The starting design is a 77-residue minibinder that lays a short strand alongside a strand of its target and rests two helices against a neighbouring target helix. The target is a DUF192 domain-containing protein from Halovenus carboxidivorans. Nothing here was measured: all structures and binding effects are computed predictions.

Target: MSAPPLVLLDTGGYEETTVTVRSTNGTELGTVDVRIADTQTKRVIGLSRTDRLAANSGMLFVHETGGSKSYVMRNMSFAIDIIFIDGDGTITEVTTAQPPPDDEPPYTGIGQYVLEVPAGWAAERGVEPGDRVEIPDSVRAP

Starting design: MAISIDKKMDKWSEEELKELIKELKEEVDPEELVELLVVRAKHMDNPEELARRFARILMEVFGDPELVEEFMDEVRR

The two are predicted to dock like this:
Amino acid sequence: MSAPPLVLLDTGGYEETTVTVRSTNGTELGTVDVRIADTQTKRVIGLSRTDRLAANSGMLFVHETGGSKSYVMRNMSFAIDIIFIDGDGTITEVTTAQPPPDDEPPYTGIGQYVLEVPAGWAAERGVEPGDRVEIPDSVRAP
Amino acid sequence: MAISIDKKMDKWSEEELKELIKELKEEVDPEELVELLVVRAKHMDNPEELARRFARILMEVFGDPELVEEFMDEVRR
């Protein structure tokens, strides 16, 4: 509790949930506790105010429509996995994004949801494109 | 950490851009707000076009010419 990032005290604007990732065979590969970025402002802010992620914590970006989504690593001190998810909950791409020098190109993928977790989370659990993310109905895009 | 870039932000209405900037003003300090807008402008095909729209709104919302000049300088850097 001592000296937590101020962002934890400012979570009143973020709802939280847990998402589950499953293989195509239905095997549970892992779970992650996420803050939900479901407005333009929350998606614009992203994790820019976050100093660190706990091992099974992340952010779930919820977009109104599917298609190409782009993400940049600005002012970052640690790597993350970026997991792109289509509207059906199917993972389309998994990539690891490193903290860049300035002016790095965006990480782009196809999806309606994007899950950001600590780097290595996906590889450690065998998470691959084609796997499924269970997204609670309360979070799903209209 | 990663932040979302909407490559079609240049198609947003003036009201949508203004609402975003007003909400950011409530959540982040002006320096961070400028940085977030600079990133968006630079990732457009025509950064100057979106930047001028942002600059107009920044002046309206903050009333601070030096903030606006800093923003434009960063976009052009």

The binder's Ile3 and Ile5 make backbone hydrogen bonds with the target's Val72 and Ser70, while its helices gather around the target's Thr41, Val44 and Ile45. Each mutant is made from the running best, initially this design. Mutated residues belong to the binder, and the partners they touch belong to the target.

Problem: Ile3, in the strand, packs against Ser48 and Val72. How does I3L compare with the running best in predicted affinity?

Solution: It matches it closely and is not kept. Leucine loses Ser48 but retains both the packing and the backbone bond with Val72, which may be what matters.

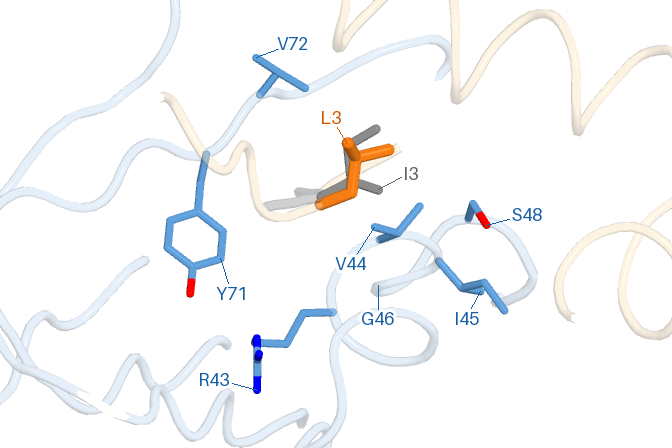
I3L near the target's Val44, Ser48 and Val72, with the old side chain gray, the new one orange and target residues blue. In every panel, a dashed line is a polar contact in that particular model; the text counts only contacts that most of the models share.

Problem: In the second helix, Glu35 hydrogen-bonds to Asn75 and Val39 leans on Arg74. Is E35S with V39N positive, negative or null for predicted affinity?

Solution: Negative, and it is dropped. The mutant cannot be placed reliably on the target. Serine may be too short to reach Asn75, or asparagine too polar to replace valine.

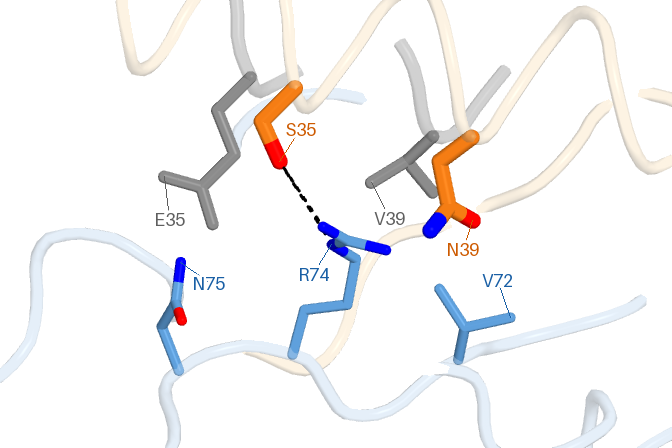
E35S and V39N near the target's Val72, Arg74 and Asn75.

Problem: Glu27, in the first helix, lies against Ile45 and bonds to Arg49 through its backbone. Arg40, in the second, touches Val44 and hydrogen-bonds to its backbone. Would E27M with R40L be expected to beat the running best?

Solution: Most likely, yes, and it becomes the running best. Met27 keeps both contacts, Leu40 touches Val44 without the hydrogen bond, and Ile3's side chain leaves Val72. Nonpolar side chains probably suit Val44 and Ile45 better than charged ones, though neither mutation is tested alone.

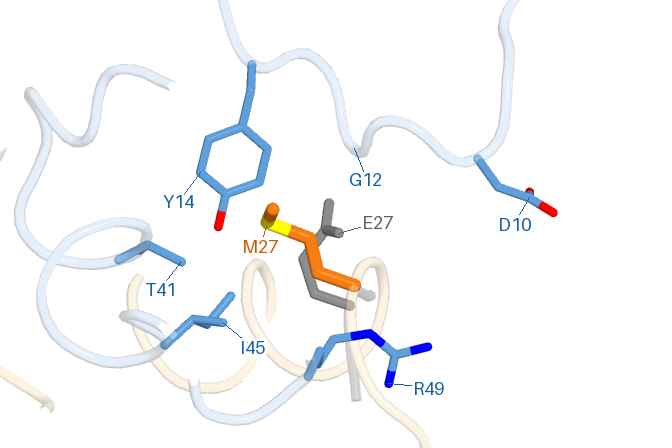
E27M near the target's Thr41, Ile45 and Arg49.

Problem: Met9, in a loop, grazes Val44, while Leu24, in the first helix, contacts Thr41 and Ile45. Does M9A with L24A raise, lower or preserve predicted binding?

Solution: It preserves it and is set aside. Ala9 has no lasting contact and Ala24 only brushes Thr41. The binder's Leu40 loses Val44, while its Ile3 regains Val72. Bulk at 9 and 24 appears dispensable.

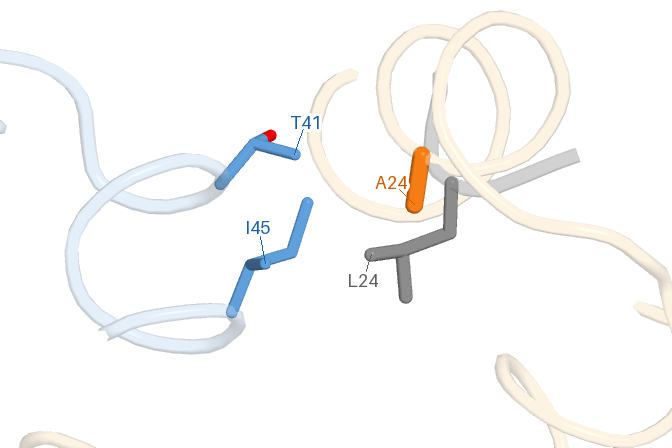
L24A near the target's Thr41 and Ile45.

Problem: Ile3 now rests on Val44 and Ile45, still backbone-bonded to Val72, and Leu24 touches Thr41 and Ile45. Is I3L with L24N a predicted help, hindrance or neither?

Solution: A large hindrance, so it is discarded. No dependable bound arrangement emerges. Since I3L was tolerated in the starting design, suspicion falls on asparagine, whose polar amide may be costly to bury.

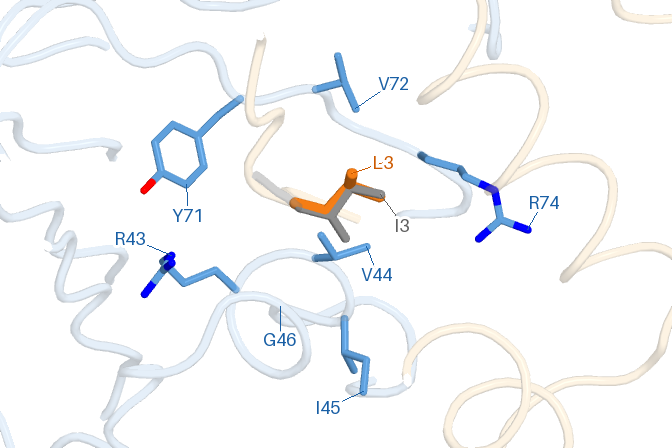
I3L near the target's Val44, Ile45 and Val72.

Problem: Leu24 meets Thr41 and Ile45, and Val28, in the loop between the helices, meets Ile45 and Arg49. Is L24M with V28Q predicted to bind less well than the running best?

Solution: No, about as well, and the running best stands. Met24 shifts to Val44, and Gln28 keeps both of valine's partners. Flexible side chains seem able to adapt here.

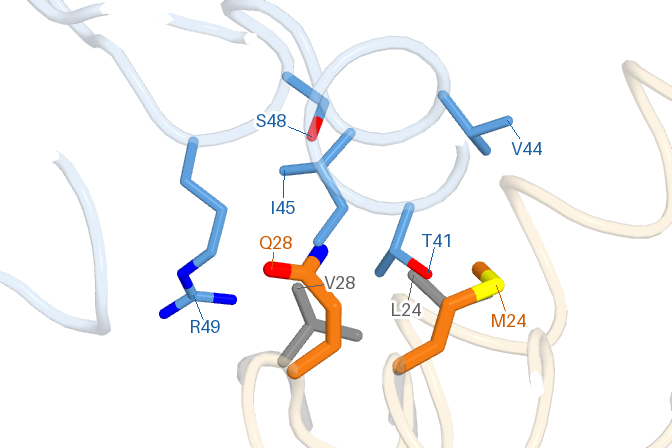
L24M and V28Q near the target's Val44, Ile45 and Arg49.

Problem: Ala2, in the strand, lightly touches a pocket including Leu47, Phe61, Met76, Ile80 and Glu116. His43, in the second helix, rests on Val72 and Pro106. How does A2E with H43V compare in predicted affinity?

Solution: It falls short and is dropped, with its placement uncertain. Glutamate may crowd the largely nonpolar pocket and repel Glu116, but H43V could also contribute.

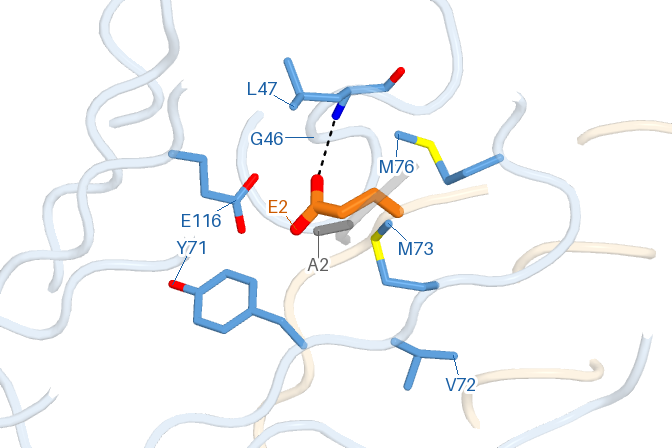
A2E near the target's Leu47, Met76 and Glu116.

Problem: Leu36, in the second helix, only skims Val44. Is L36G positive, negative or null for predicted affinity?

Solution: Negative, so leucine stays. The mutant has no convincing docked position. Losing so faint a contact explains little, but glycine may loosen the helix and the binder's own core.

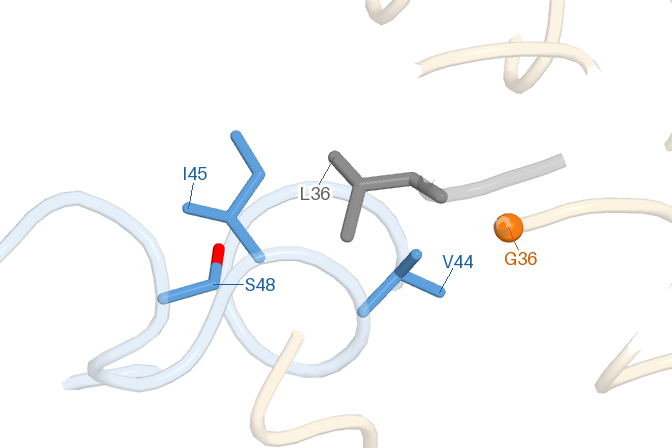
L36G near the target's Val44, Ile45 and Ser48.

Problem: Glu32, early in the second helix, forms a salt bridge with Arg49. Would E32L be expected to beat the running best?

Solution: Yes, by a wide predicted margin, and it is carried forward. Leu32 packs against Ser48, and the gain comes even though the binder's Lys42 approaches the like-charged target Arg74. Water competes with surface salt bridges, so nonpolar packing may be worth more here.

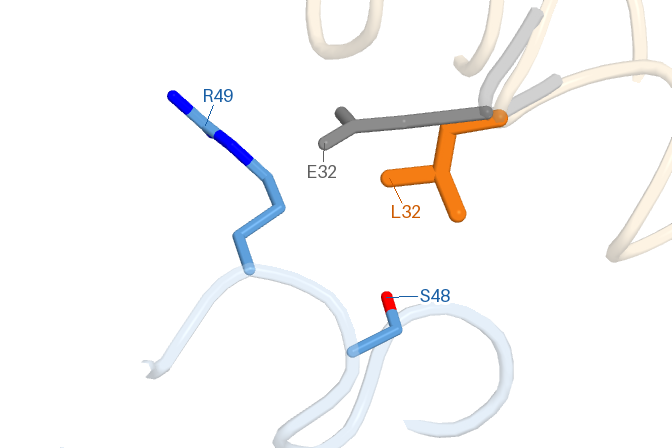
E32L near the target's Ser48 and Arg49.

Problem: Lys7, in a loop, brushes Ser70 and Pro106, and Val28 sits against Ile45 and Arg49. Does K7N with V28W raise, lower or preserve predicted binding?

Solution: It lowers it sharply and is rejected. The bound arrangement becomes uncertain. Tryptophan's rigid rings may not fit where glutamine did, although K7N cannot be cleared.

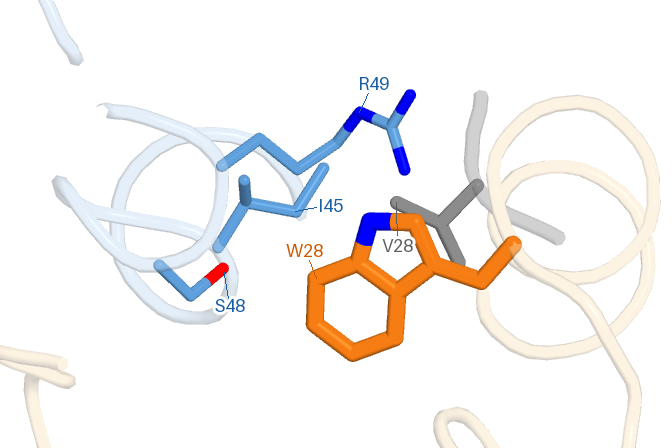
V28W near the target's Ile45, Ser48 and Arg49.

Problem: Leu24 still touches Thr41 and Ile45. Is L24T a predicted help, hindrance or neither?

Solution: Neither, really, and leucine remains. Thr24 keeps only Ile45. Its methyl group may supply enough nonpolar surface to offset its hydroxyl.

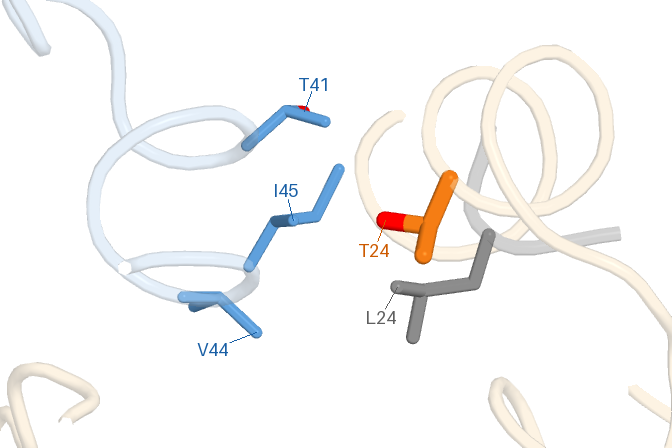
L24T near the target's Thr41, Val44 and Ile45.

Problem: Ile3 contacts Val44 and Ile45 and pairs with Val72's backbone, while Leu24 contacts Thr41 and Ile45. Is I3M with L24N predicted to bind less well?

Solution: Yes, much less well, and it is discarded. Met3 keeps the backbone bond and touches Val44 and Val72, Asn24 touches Ile45, and the binder's Lys42 leaves the target's Arg74. These shifts hardly explain the drop, but two large losses sharing Asn24 suggest that its amide is unwelcome.

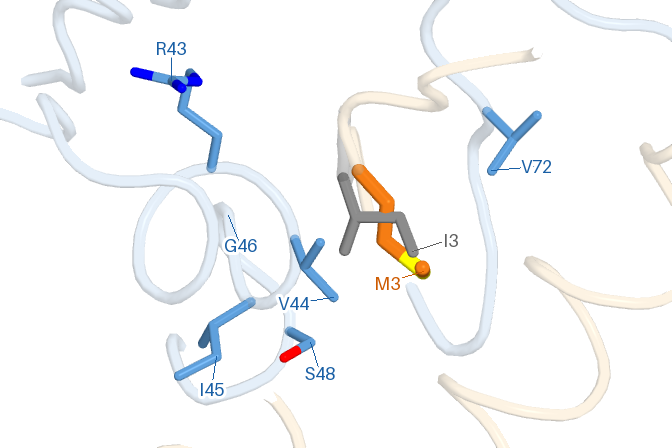
I3M near the target's Val44, Ile45 and Val72.

Problem: Ile5, just past the strand, bonds to Ser70's backbone and leans on Val72. His43 lies against Val72 and Pro106. How does I5V with H43N compare in predicted affinity?

Solution: It outperforms the running best and replaces it. Val5 keeps both contacts, Asn43 only grazes histidine's partners, and the binder's Leu24 gains Val44. Smaller side chains may let the binder settle better, though the credit cannot be divided.

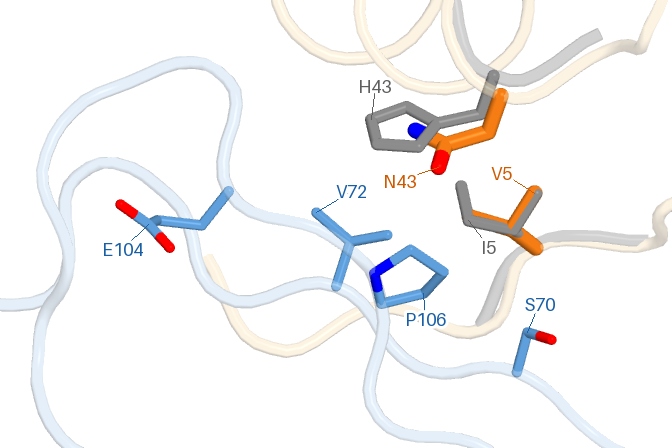
I5V and H43N near the target's Ser70, Val72 and Pro106.

Problem: Leu24 now packs against Thr41, Val44 and Ile45. Is L24K positive, negative or null for predicted affinity?

Solution: Strongly negative, so it is dropped. No trustworthy complex is found. Burying a charge against this patch is probably costly, consistent with a position that tolerates alanine, methionine and threonine but apparently not asparagine.

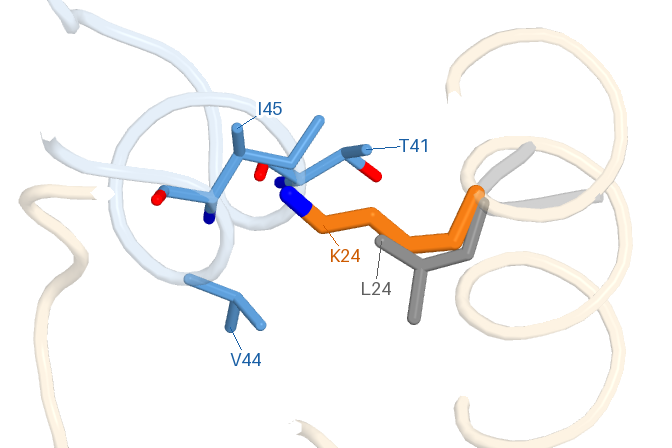
L24K, overlaid on the earlier design's pose, near the target's Thr41, Val44 and Ile45.

Problem: Neither Glu31, in the second helix, nor Asn46, in a loop, touches the target consistently. Would E31R with N46D be expected to beat the running best?

Solution: Probably not; they come out about even, and it is not kept. Both new residues also lack regular contacts, which likely explains why their charges matter little.

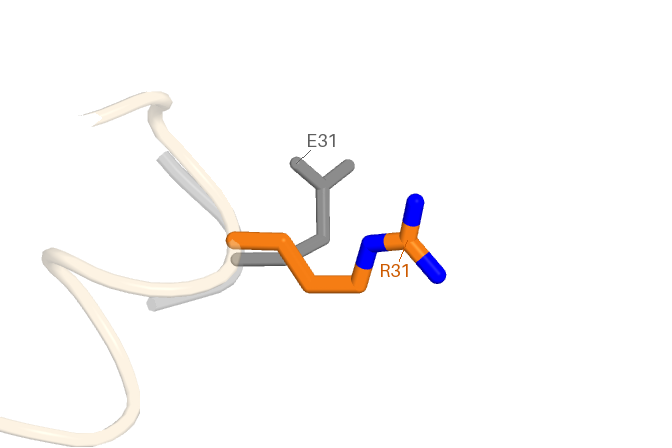
E31R, with no target residue close enough to draw.

Problem: Lys11, in a loop, and Glu16, in the first helix, have no lasting target partners. Does K11G with E16R raise, lower or preserve predicted binding?

Solution: It preserves it and is set aside. Gly11 stays clear, Arg16 brushes Gln40, and the binder's Glu35 loses its hydrogen bond to Asn75. Both mutations seem too peripheral to matter.

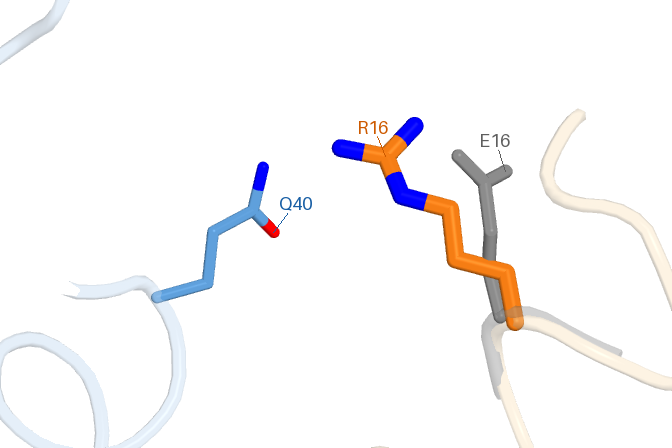
E16R near the target's Gln40.

The best design overall carries I5V, E27M, E32L, R40L and H43N. It is predicted to bind far better than the starting design, with a confidently modelled interface.

Final design: MAISVDKKMDKWSEEELKELIKELKEMVDPELLVELLVVLAKNMDNPEELARRFARILMEVFGDPELVEEFMDEVRR

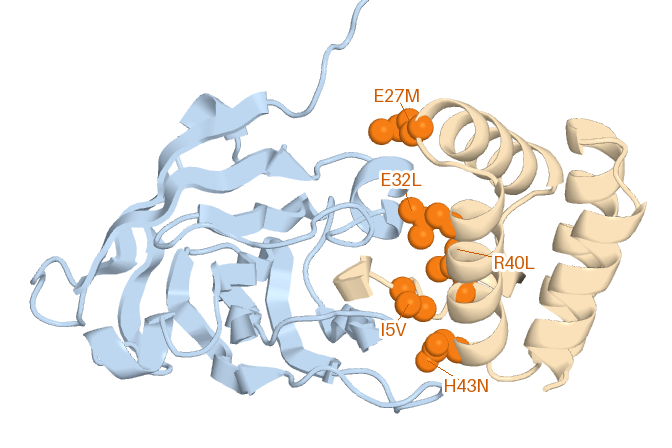
The final complex, with the target pale blue, the binder pale orange and the side chains that differ from the start as orange spheres.

The predictions favor a binder whose first five residues make backbone hydrogen bonds with the target's Arg74, Leu47, Val72, Arg43 and Ser70, in that order, with a small residue such as alanine at 2 and nonpolar ones at 3 and 5. They also favor nonpolar cover for the target's Val44, Ile45 and Ser48, supplied by the binder's Leu24, Met27, Val28, Leu32, Leu36 and Leu40, with leucine at 32 the clearest single gain. Asparagine serves at binder position 43, and polar links complete the edge: the binder's Glu23, Glu35 and Lys42 meet the target's Thr41, Asn75 and Asp103.

The predictions argue against lysine at binder position 24, probably asparagine there too, and glycine at 36. Glutamate at 2, tryptophan at 28 and the pairing of serine at 35 with asparagine at 39 also warrant caution, though each appears only in a double mutant.